Engineer: How does a nanobody grip a surface where greasy side chains lie among acidic ones? That is the problem at this site on a bacterial BrnT family toxin.

The target sequence: MDDIILAECIGFEWDDGNRIKNRIKHEVLHWECEQVFFNSPILIQQDVKHSQCETRYYILGQTDAGRKLFIVFTIRNQLVRVISARDMSKKERYAYEKA

The starting nanobody: EVQLQASGGGLVQAGGSLRLSCAASGSSFRIPRKAWYRQSPGKERELVAKSLGRMQRYADSVKGRFTISNDAAKNTVDLQMNSLKPEDTAVYYCNANWYTLGGGVIIAYDVWGQGTQVTVSS

In silico complex, binder last:
């Protein structure tokens, strides 16, 4: 999946649900998520397994500090909505570093 | 093949304004990730501003003075520079990067334009 799906995005959609949940559960701050989308390299793919009602994607990338994150997101009204964010697994890190 | 052409540099007095433009040619798609970097003599190239679609991030040294604009339809990225300082003197470079998936292989592209000189006199 090409990252061209982001070409028309105008911002991020945050509410207490997605901002606070990822902070509490995985210690990932919302600005860390935003950094991942702006930094290179990244990998973006459609999450076919979880795209039944609304198309979901995942992204592998790094924060400004180099923290490697796995983020599931969707796009609503040209806004990126982060669904979940966590540190990469070993398998995900290997795939990311080979890209 | 995608190529980037940067233009708009020149000599300007401190406090003045200048607009840089970068056009991508050879692309059949809208490139989502574009940036401006700069390099002063004897220093490493540094990020000035980057865009993702219509979203922007800036280096602290230029926040509030510079504005990056990504025009997806024209596949261009501009940098409006206001309140220029002698410290902004540098060669400015535009950059574009994206990924494609071909035959199960992810291919990364990272393309740089030629630099354009900005000189800010005191």
């Amino acid at each position: 999946m090409d990252d061209i799906i982001l070409a028309e995005c105008i911002g991020f959609e945050w509410d207490d649900g997605n901002r606070i949940k990822n902070r509490i559960k995985h210690e990932v701050l919302h600005w860390e998520c935003e950094q991942v989308f702006f930094n290179s390299p990244i990998l973006i793919q459609q999450d076919v397994k979880h795209s039944q009602c609304e198309t979901r994607y995942y992204i592998l990338g790094q924060t400004d500090a180099g923290r490697k994150l796995f983020i599931v997101f969707t796009i609503r009204n040209q806004l990126v909505r982060v669904i979940s964010a966590r540190d990469m697994s070993k398998k995900e890190r290997y795939a990311y570093e080979k890209a | 093949e995608v190529q980037l052409q940067a233009s708009g540099g020149g000599l300007v007095q401190a406090g003045g304004s200048l607009r840089l433009s970068c056009a991508a040619s050879g692309s059949s798609f809208r490139i989502p990730r574009k940036a401006w970097y700069r390099q002063s003599p004897g220093k490493e190239r540094e990020l000035v501003a980057k865009s993702l679609g219509r979203m922007q991030r800036y280096a602290d040294s230029v926040k509030g003075r510079f504005t990056i604009s990504n025009d997806a339809a024209k596949n261009t990225v501009d940098l409006q520079m206001n309140s220029l300082k002698p410290e902004d003197t540098a060669v400015y470079y535009c950059n574009a990067n994206w990924y494609t998936l071909g035959g199960g292989v992810i291919i990364a592209y990272d393309v740089w334009g030629q630099g354009t000189q900005v000189t800010v006199s005191s």

Analyst: All structures and outcomes here are computed, not measured. Numbering is sequential along each chain, without an antibody scheme. Edits are always in the binder, and the residues they touch are the target's.

Engineer: Take Gln56Met+Arg57Phe in CDR2. Gln56 grazes target Phe38, while Arg57 rests on it and salt-bridges Glu34. Is the predicted effect enhancing, neutral or detrimental?

Analyst: Detrimental. No reliable pose emerges. Phenylalanine cannot pair with Glu34, which may contribute.

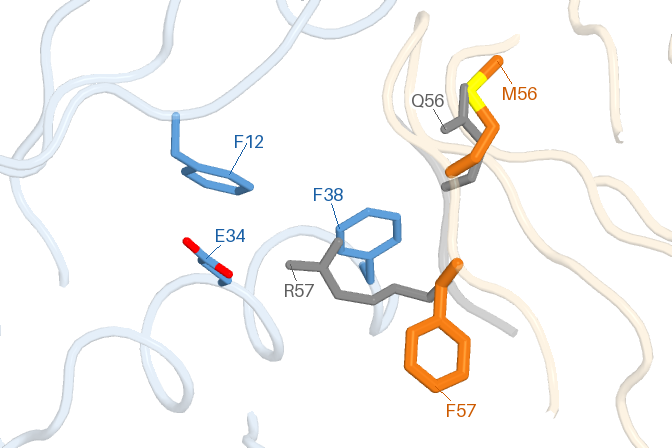
Gln56Met+Arg57Phe near target Glu34 and Phe38, with old side chains gray, new ones orange and target residues blue. In every panel, a dashed line is a polar contact in that particular model; the discussion ignores those that don't recur across predictions.

Engineer: Leu52 contacts target Leu6, Phe37 and Phe38, Arg54 salt-bridges Glu8, and Met55 covers Cys9 through Phe12 and Phe38. With Leu52Phe+Arg54Gly+Met55Val, does the modelled hold differ?

Analyst: Not really, so the parent sequence stays. The pose shifts, and Phe52 adds target Cys9, Phe12 and Val80, perhaps offsetting the lost bridge and valine's shorter reach.

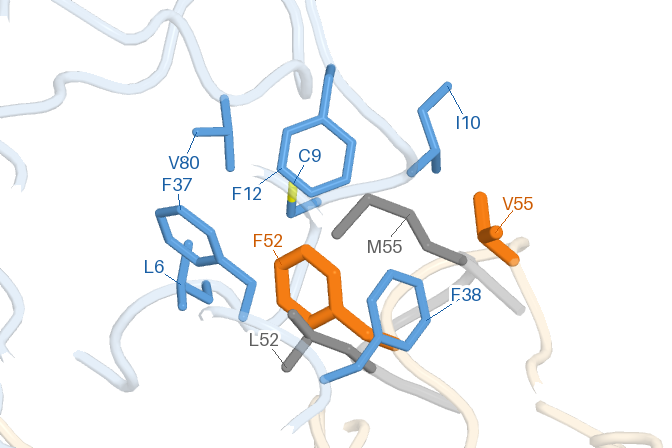
Leu52Phe and Met55Val among target Leu6, Phe12, Phe37 and Phe38.

Engineer: In CDR3, Ile106 touches target Leu43 and Ala108 has no stable partner. Does Ile106Trp+Ala108Ser lose predicted affinity?

Analyst: No, it gains, and becomes the parent sequence. Trp106 hydrogen-bonds to the target's Ile42 backbone and spreads over Ile42, Leu43, Leu60, Ala95, Tyr96 and Ala99, while Ser108 only brushes the surface. The broad indole probably buries more nonpolar area, though the edits are not separated.

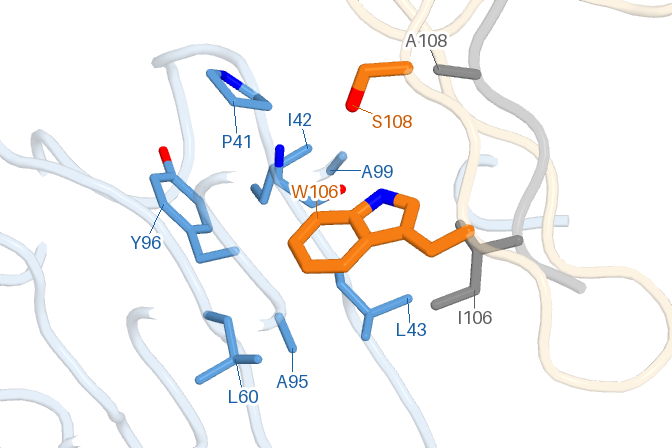
Ile106Trp+Ala108Ser beside target Ile42, Leu43, Leu60 and Tyr96.

Engineer: Arg30 in CDR1 now skims target Asp3, and Leu52 keeps its hydrophobic partners. Is predicted binding enhanced by Arg30Asn+Leu52Phe?

Analyst: No, diminished. Asn30 grazes target Ala7, and Phe52 meets the same residues leucine did. These contacts don't explain the decline.

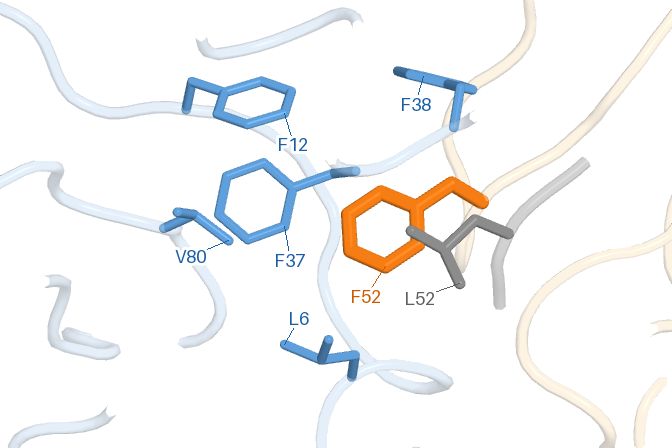
Leu52Phe against target Leu6, Phe37 and Phe38.

Engineer: Pro32, like Arg30, lies by target Asp3. Is Arg30Asn+Pro32Tyr expected to be stickier?

Analyst: No, likely less sticky. Asn30 has no partner, and Tyr32 reaches target Leu6 and Ile42, but the pose moves and binder Tyr99 loses its hydrogen bond to the Ile44 backbone. The bulky ring may displace its neighbours.

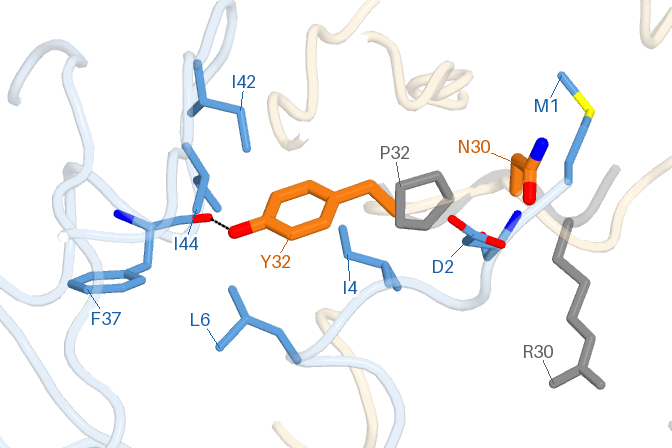
Arg30Asn+Pro32Tyr near target Asp2, Leu6 and Ile42.

Engineer: Met55 lies along the target's Cys9 to Phe12 loop, and Leu101 in CDR3 meets Gln45. How would you classify the prediction for Met55Trp+Leu101Phe?

Analyst: Strongly detrimental. Phe101 keeps Gln45, and Trp55 adds target Phe37, Val80 and hydrogen bonds to the loop backbone. Yet binder Arg57 trades Glu34 for Asp64, so fitting the indole may disturb CDR2.

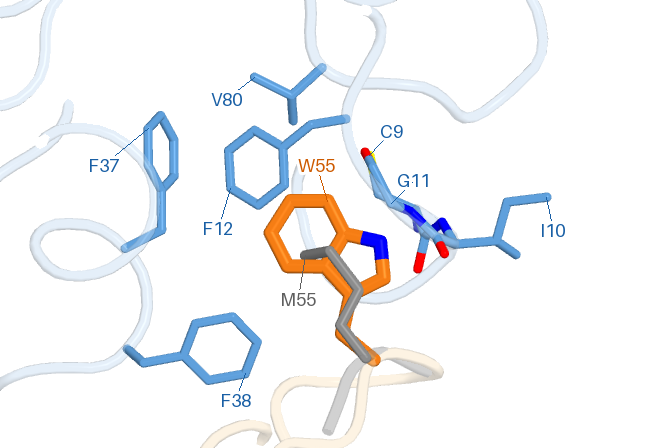
Met55Trp among target Cys9, Ile10, Phe37 and Val80.

Engineer: Suppose we swap in Arg30Glu+Leu52Asn+Leu101Lys, changing the residues by target Asp3, Phe37 and Gln45 respectively. Does the computed hold change?

Analyst: Yes, it loosens greatly. In a shifted pose, Glu30 is unpartnered, Lys101 moves to target Lys98 and Ala99, and Asn52 hydrogen-bonds to the Phe37 backbone but loses Leu6. A polar amide probably suits that oily patch poorly.

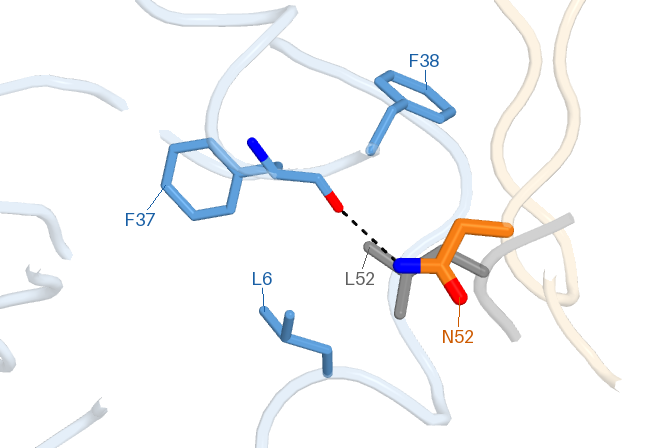
Leu52Asn beside target Leu6, Phe37 and Phe38.

Engineer: Pro32 touches target Asp3, Leu52 the phenylalanine pair, and Trp106 the Leu43 and Leu60 patch. Does Pro32Lys+Leu52Trp+Trp106Glu lose predicted affinity?

Analyst: Yes, a great deal, with no trustworthy pose. Putting a carboxylate on a nonpolar patch is one plausible cause.

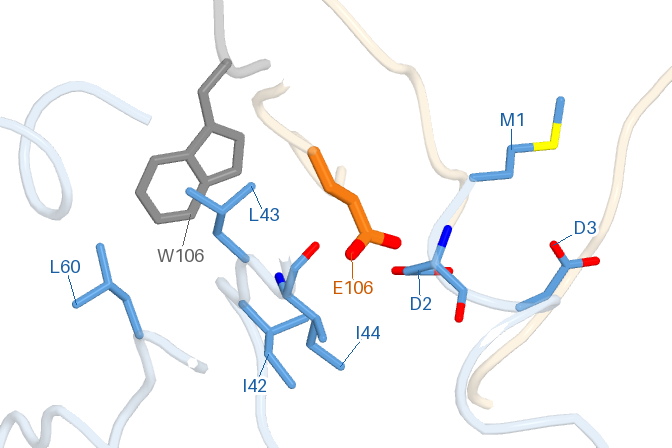
Trp106Glu laid onto the earlier pose, near target Ile42, Leu43 and Leu60.

Engineer: Phe29 has no lasting contact, Lys50 hydrogen-bonds to target Asn39, and both Lys50 and Leu52 lean on Phe38. Does Phe29Tyr+Lys50Asn+Leu52Pro enhance modelled binding?

Analyst: No, it is sharply diminished, and the placement is uncertain. Asparagine may fall short of Asn39, and proline may distort CDR2.

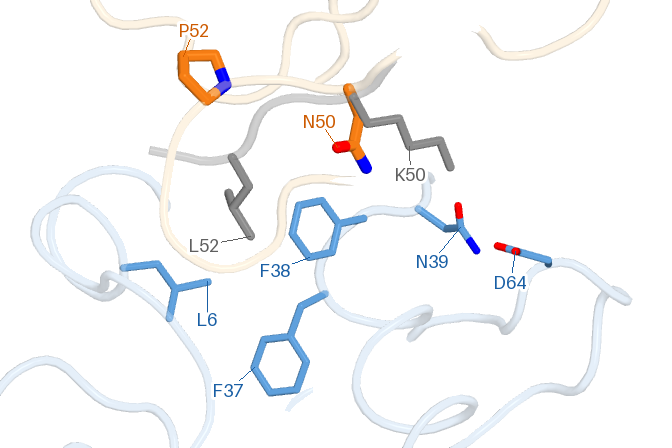
Lys50Asn and Leu52Pro laid onto the earlier pose, by target Phe37, Phe38 and Asn39.

Engineer: Arg33 salt-bridges target Asp2 and touches Ile42, Leu52 meets Phe37, and Leu101 meets Gln45. Should we expect Arg33Asn+Leu52Pro+Leu101Tyr to be stickier?

Analyst: No, likely far less sticky, again without a dependable pose. The recurring proline is suspect, but so is losing the arginine's charge.

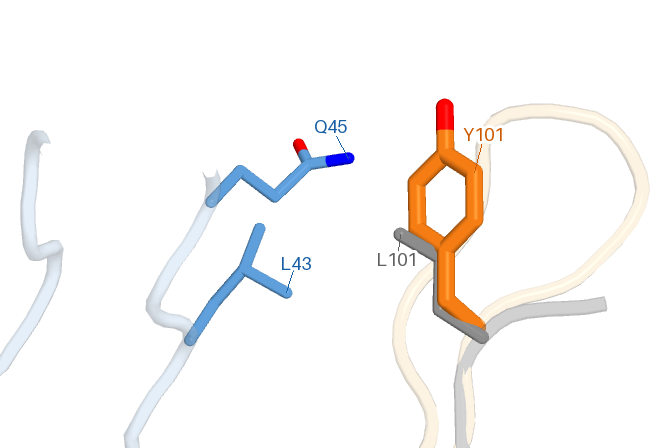
Leu101Tyr laid onto the earlier pose, near target Leu43 and Gln45.

Engineer: Gly53 brushes target Ala7, and Met55 lines the nearby loop. Is Gly53Arg+Met55Ile predicted to be enhancing, neutral or detrimental?

Analyst: Strongly detrimental, with no settled pose. Arginine may not fit where glycine sits, and branched isoleucine lacks methionine's flexibility.

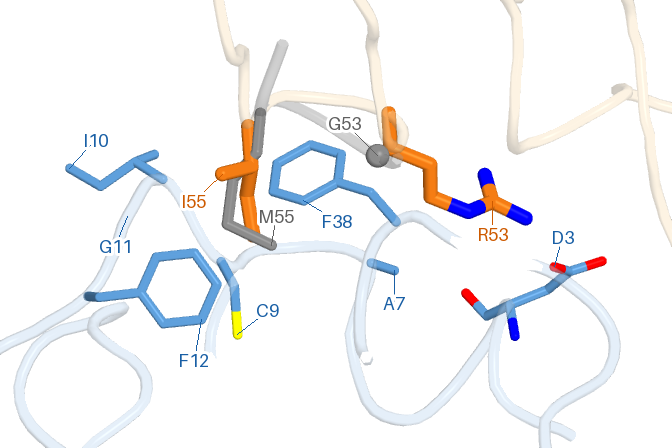
Gly53Arg+Met55Ile near target Ala7, Ile10 and Phe12.

Engineer: Gln56 skims target Phe38, and Trp106 spans Ile42 to Leu60 and Tyr96. Does Gln56Thr+Trp106Leu hold on differently in the model?

Analyst: Yes, it loses much of its hold. Thr56 still skims Phe38, but Leu106 retains only target Leu43 and Ala99, and binder Arg54 loses Glu8. Leucine seems too small for this patch.

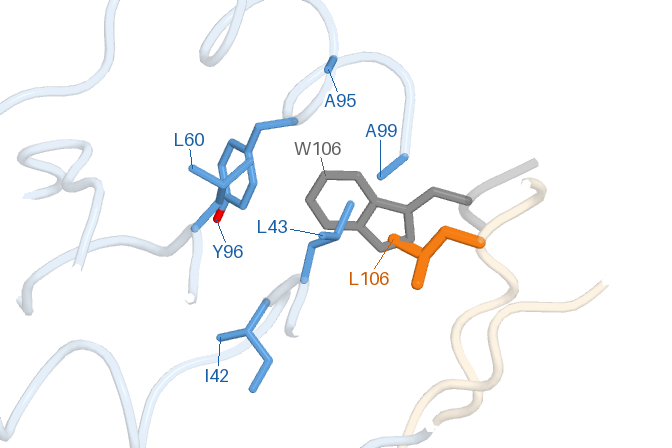
Trp106Leu beside target Leu43, Leu60, Tyr96 and Ala99.

Engineer: Arg30 grazes target Asp3, Leu52 contacts Leu6, Phe37 and Phe38, and Ile107 has no regular partner. Does Arg30Asn+Leu52Phe+Ile107Glu lose computed affinity?

Analyst: No, it gains, and is the new parent sequence. Asn30 remains peripheral, Phe52 exchanges Leu6 for Ile42 and Ile44, and binder Arg33 hydrogen-bonds to the Phe38 backbone. The first two edits alone did worse, so Ile107Glu makes the difference here. Its faint contact with target Leu43 doesn't explain why.

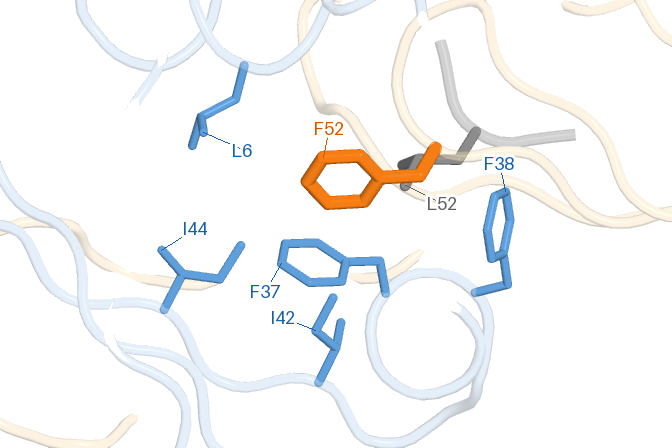
Leu52Phe among target Phe37, Phe38, Ile42 and Ile44.

Engineer: Pro32 now rests on target Leu6, and Met55 on Ile10 through Phe12 and Phe38. Is predicted binding enhanced by Pro32Tyr+Met55Val?

Analyst: No, greatly diminished. Tyr32 adds target Ile42, while Val55 gives up Gly11 and Phe12. Binder Phe52 leaves Ile42 and Ile44 for Cys9 and Val80, perhaps crowded out by tyrosine.

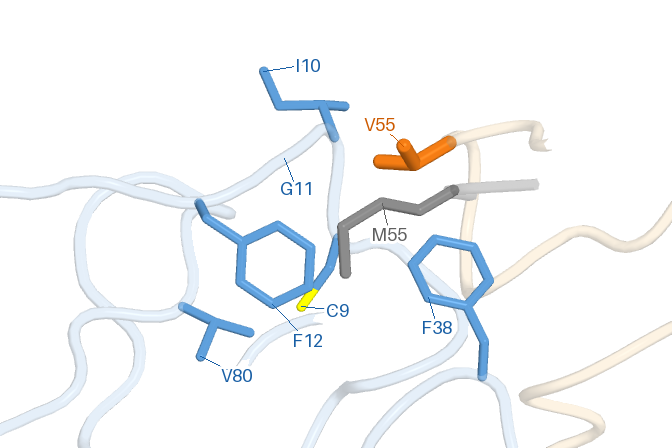
Met55Val near target Ile10, Phe12 and Phe38.

Engineer: Gly104 and Glu107 only brush target Gln45 and Leu43 respectively. Is Gly104Gln+Glu107Asp expected to be stickier?

Analyst: No, likely unchanged, and the parent sequence stands. Neither new residue makes a stable contact, and binder Leu101 loses Gln45. These positions probably face solvent, and the negative charge is preserved.

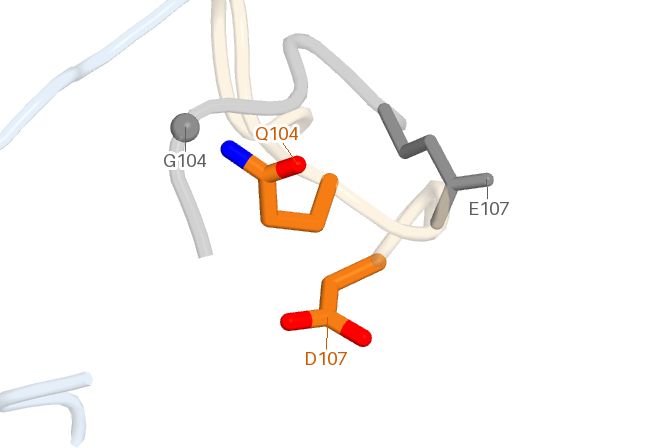
Gly104Gln+Glu107Asp with the old binder laid onto the new pose and no target residue close enough to draw.

Engineer: Tyr99 sits against target Leu6 and Ile44, and Val105's backbone hydrogen-bonds to Gln45. Classify the prediction for Tyr99His+Val105Tyr.

Analyst: Strongly detrimental. His99 turns to target Asp3 and Ile42, and Tyr105 loses contact. New hydrogen bonds to Asp3 apparently cannot replace the hydrophobic packing and the Gln45 bond.

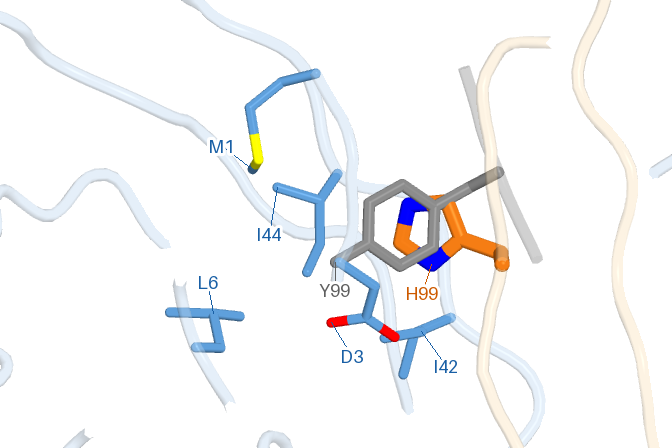
Tyr99His among target Asp3, Leu6, Ile42 and Ile44.

Engineer: Pro32 and Tyr99 share target Leu6, and Met55 reaches Phe12. If we swap in Pro32Tyr+Met55Val+Tyr99Leu, does the modelled hold change?

Analyst: Yes, it is far weaker than the parent sequence's. The pose shifts, Tyr32 and Leu99 both meet target Ile42, and Val55 misses Phe12. Binder Phe52 again leaves Ile42 and Ile44, so shrinking position 99 seems not to rescue the other edits.

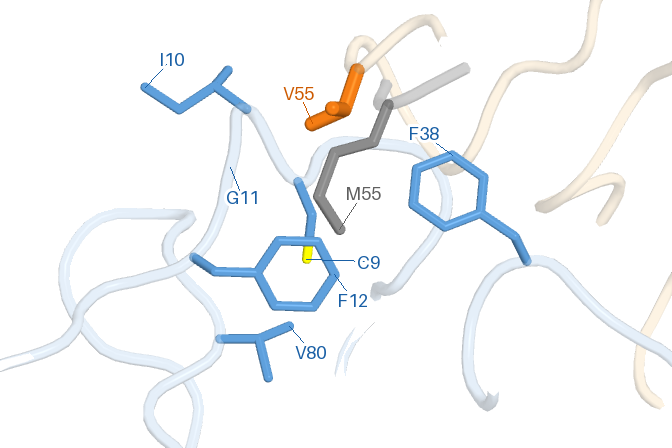
Met55Val beside target Ile10, Gly11 and Phe38.

Engineer: Phe52 spans target Phe37, Phe38, Ile42 and Ile44, Gly53 skirts Leu6 through Cys9, and Glu107 grazes Leu43. Does Phe52Ile+Gly53Glu+Glu107Ile lose predicted affinity?

Analyst: Yes, heavily. In an altered pose, Ile52 meets only target Leu6 and Phe38, Glu53 presses on Ala7, Ile107 is unpartnered, and binder Lys50 loses Asn39. Reduced packing and an acid near target Glu8 may both contribute.

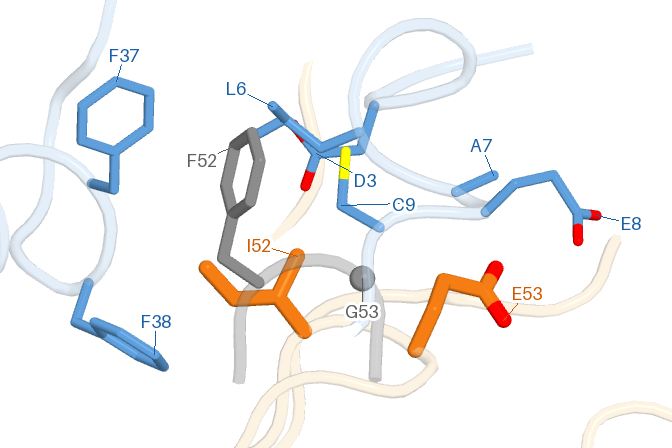
Phe52Ile+Gly53Glu near target Leu6, Ala7, Glu8 and Phe38.

Engineer: Which design is best overall?

Analyst: The one carrying Arg30Asn+Leu52Phe+Ile106Trp+Ile107Glu+Ala108Ser. It is predicted to bind far better than the start, with a confidently modelled interface.

Its sequence: EVQLQASGGGLVQAGGSLRLSCAASGSSFNIPRKAWYRQSPGKERELVAKSFGRMQRYADSVKGRFTISNDAAKNTVDLQMNSLKPEDTAVYYCNANWYTLGGGVWESYDVWGQGTQVTVSS

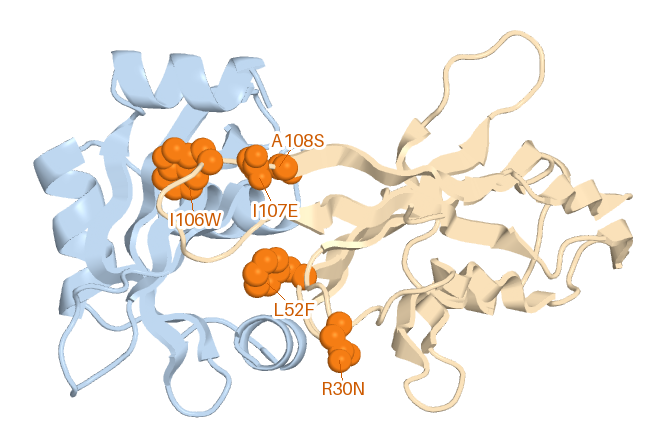
The final complex, with the target pale blue, the binder pale orange and side chains that differ from the start as orange spheres.

Engineer: What does this target want from a binder?

Analyst: The predictions favor nonpolar anchors bordered by positive charges. Binder Trp106 supplies a broad ring over target Leu43, Leu60 and Ala95. Phe52 covers Phe37 and Phe38, though it is favored only in combination, and Tyr99 and Leu101 cover Leu6 and Ile44. Flexible Met55 follows the Ile10 to Phe12 loop. At the rim, binder Arg54, Arg57 and Lys50 pair with target Glu8, Glu34 and Asp64, while Arg33 bonds to the Phe38 backbone.

They also favor an acid at binder position 107, with compact Pro32 and Gly53. They disfavor designs with proline or asparagine at 52, leucine or glutamate at 106, or tryptophan at 55, although each of those came with other edits. Extra contacts alone are a poor guide when they pull neighbouring residues from their partners.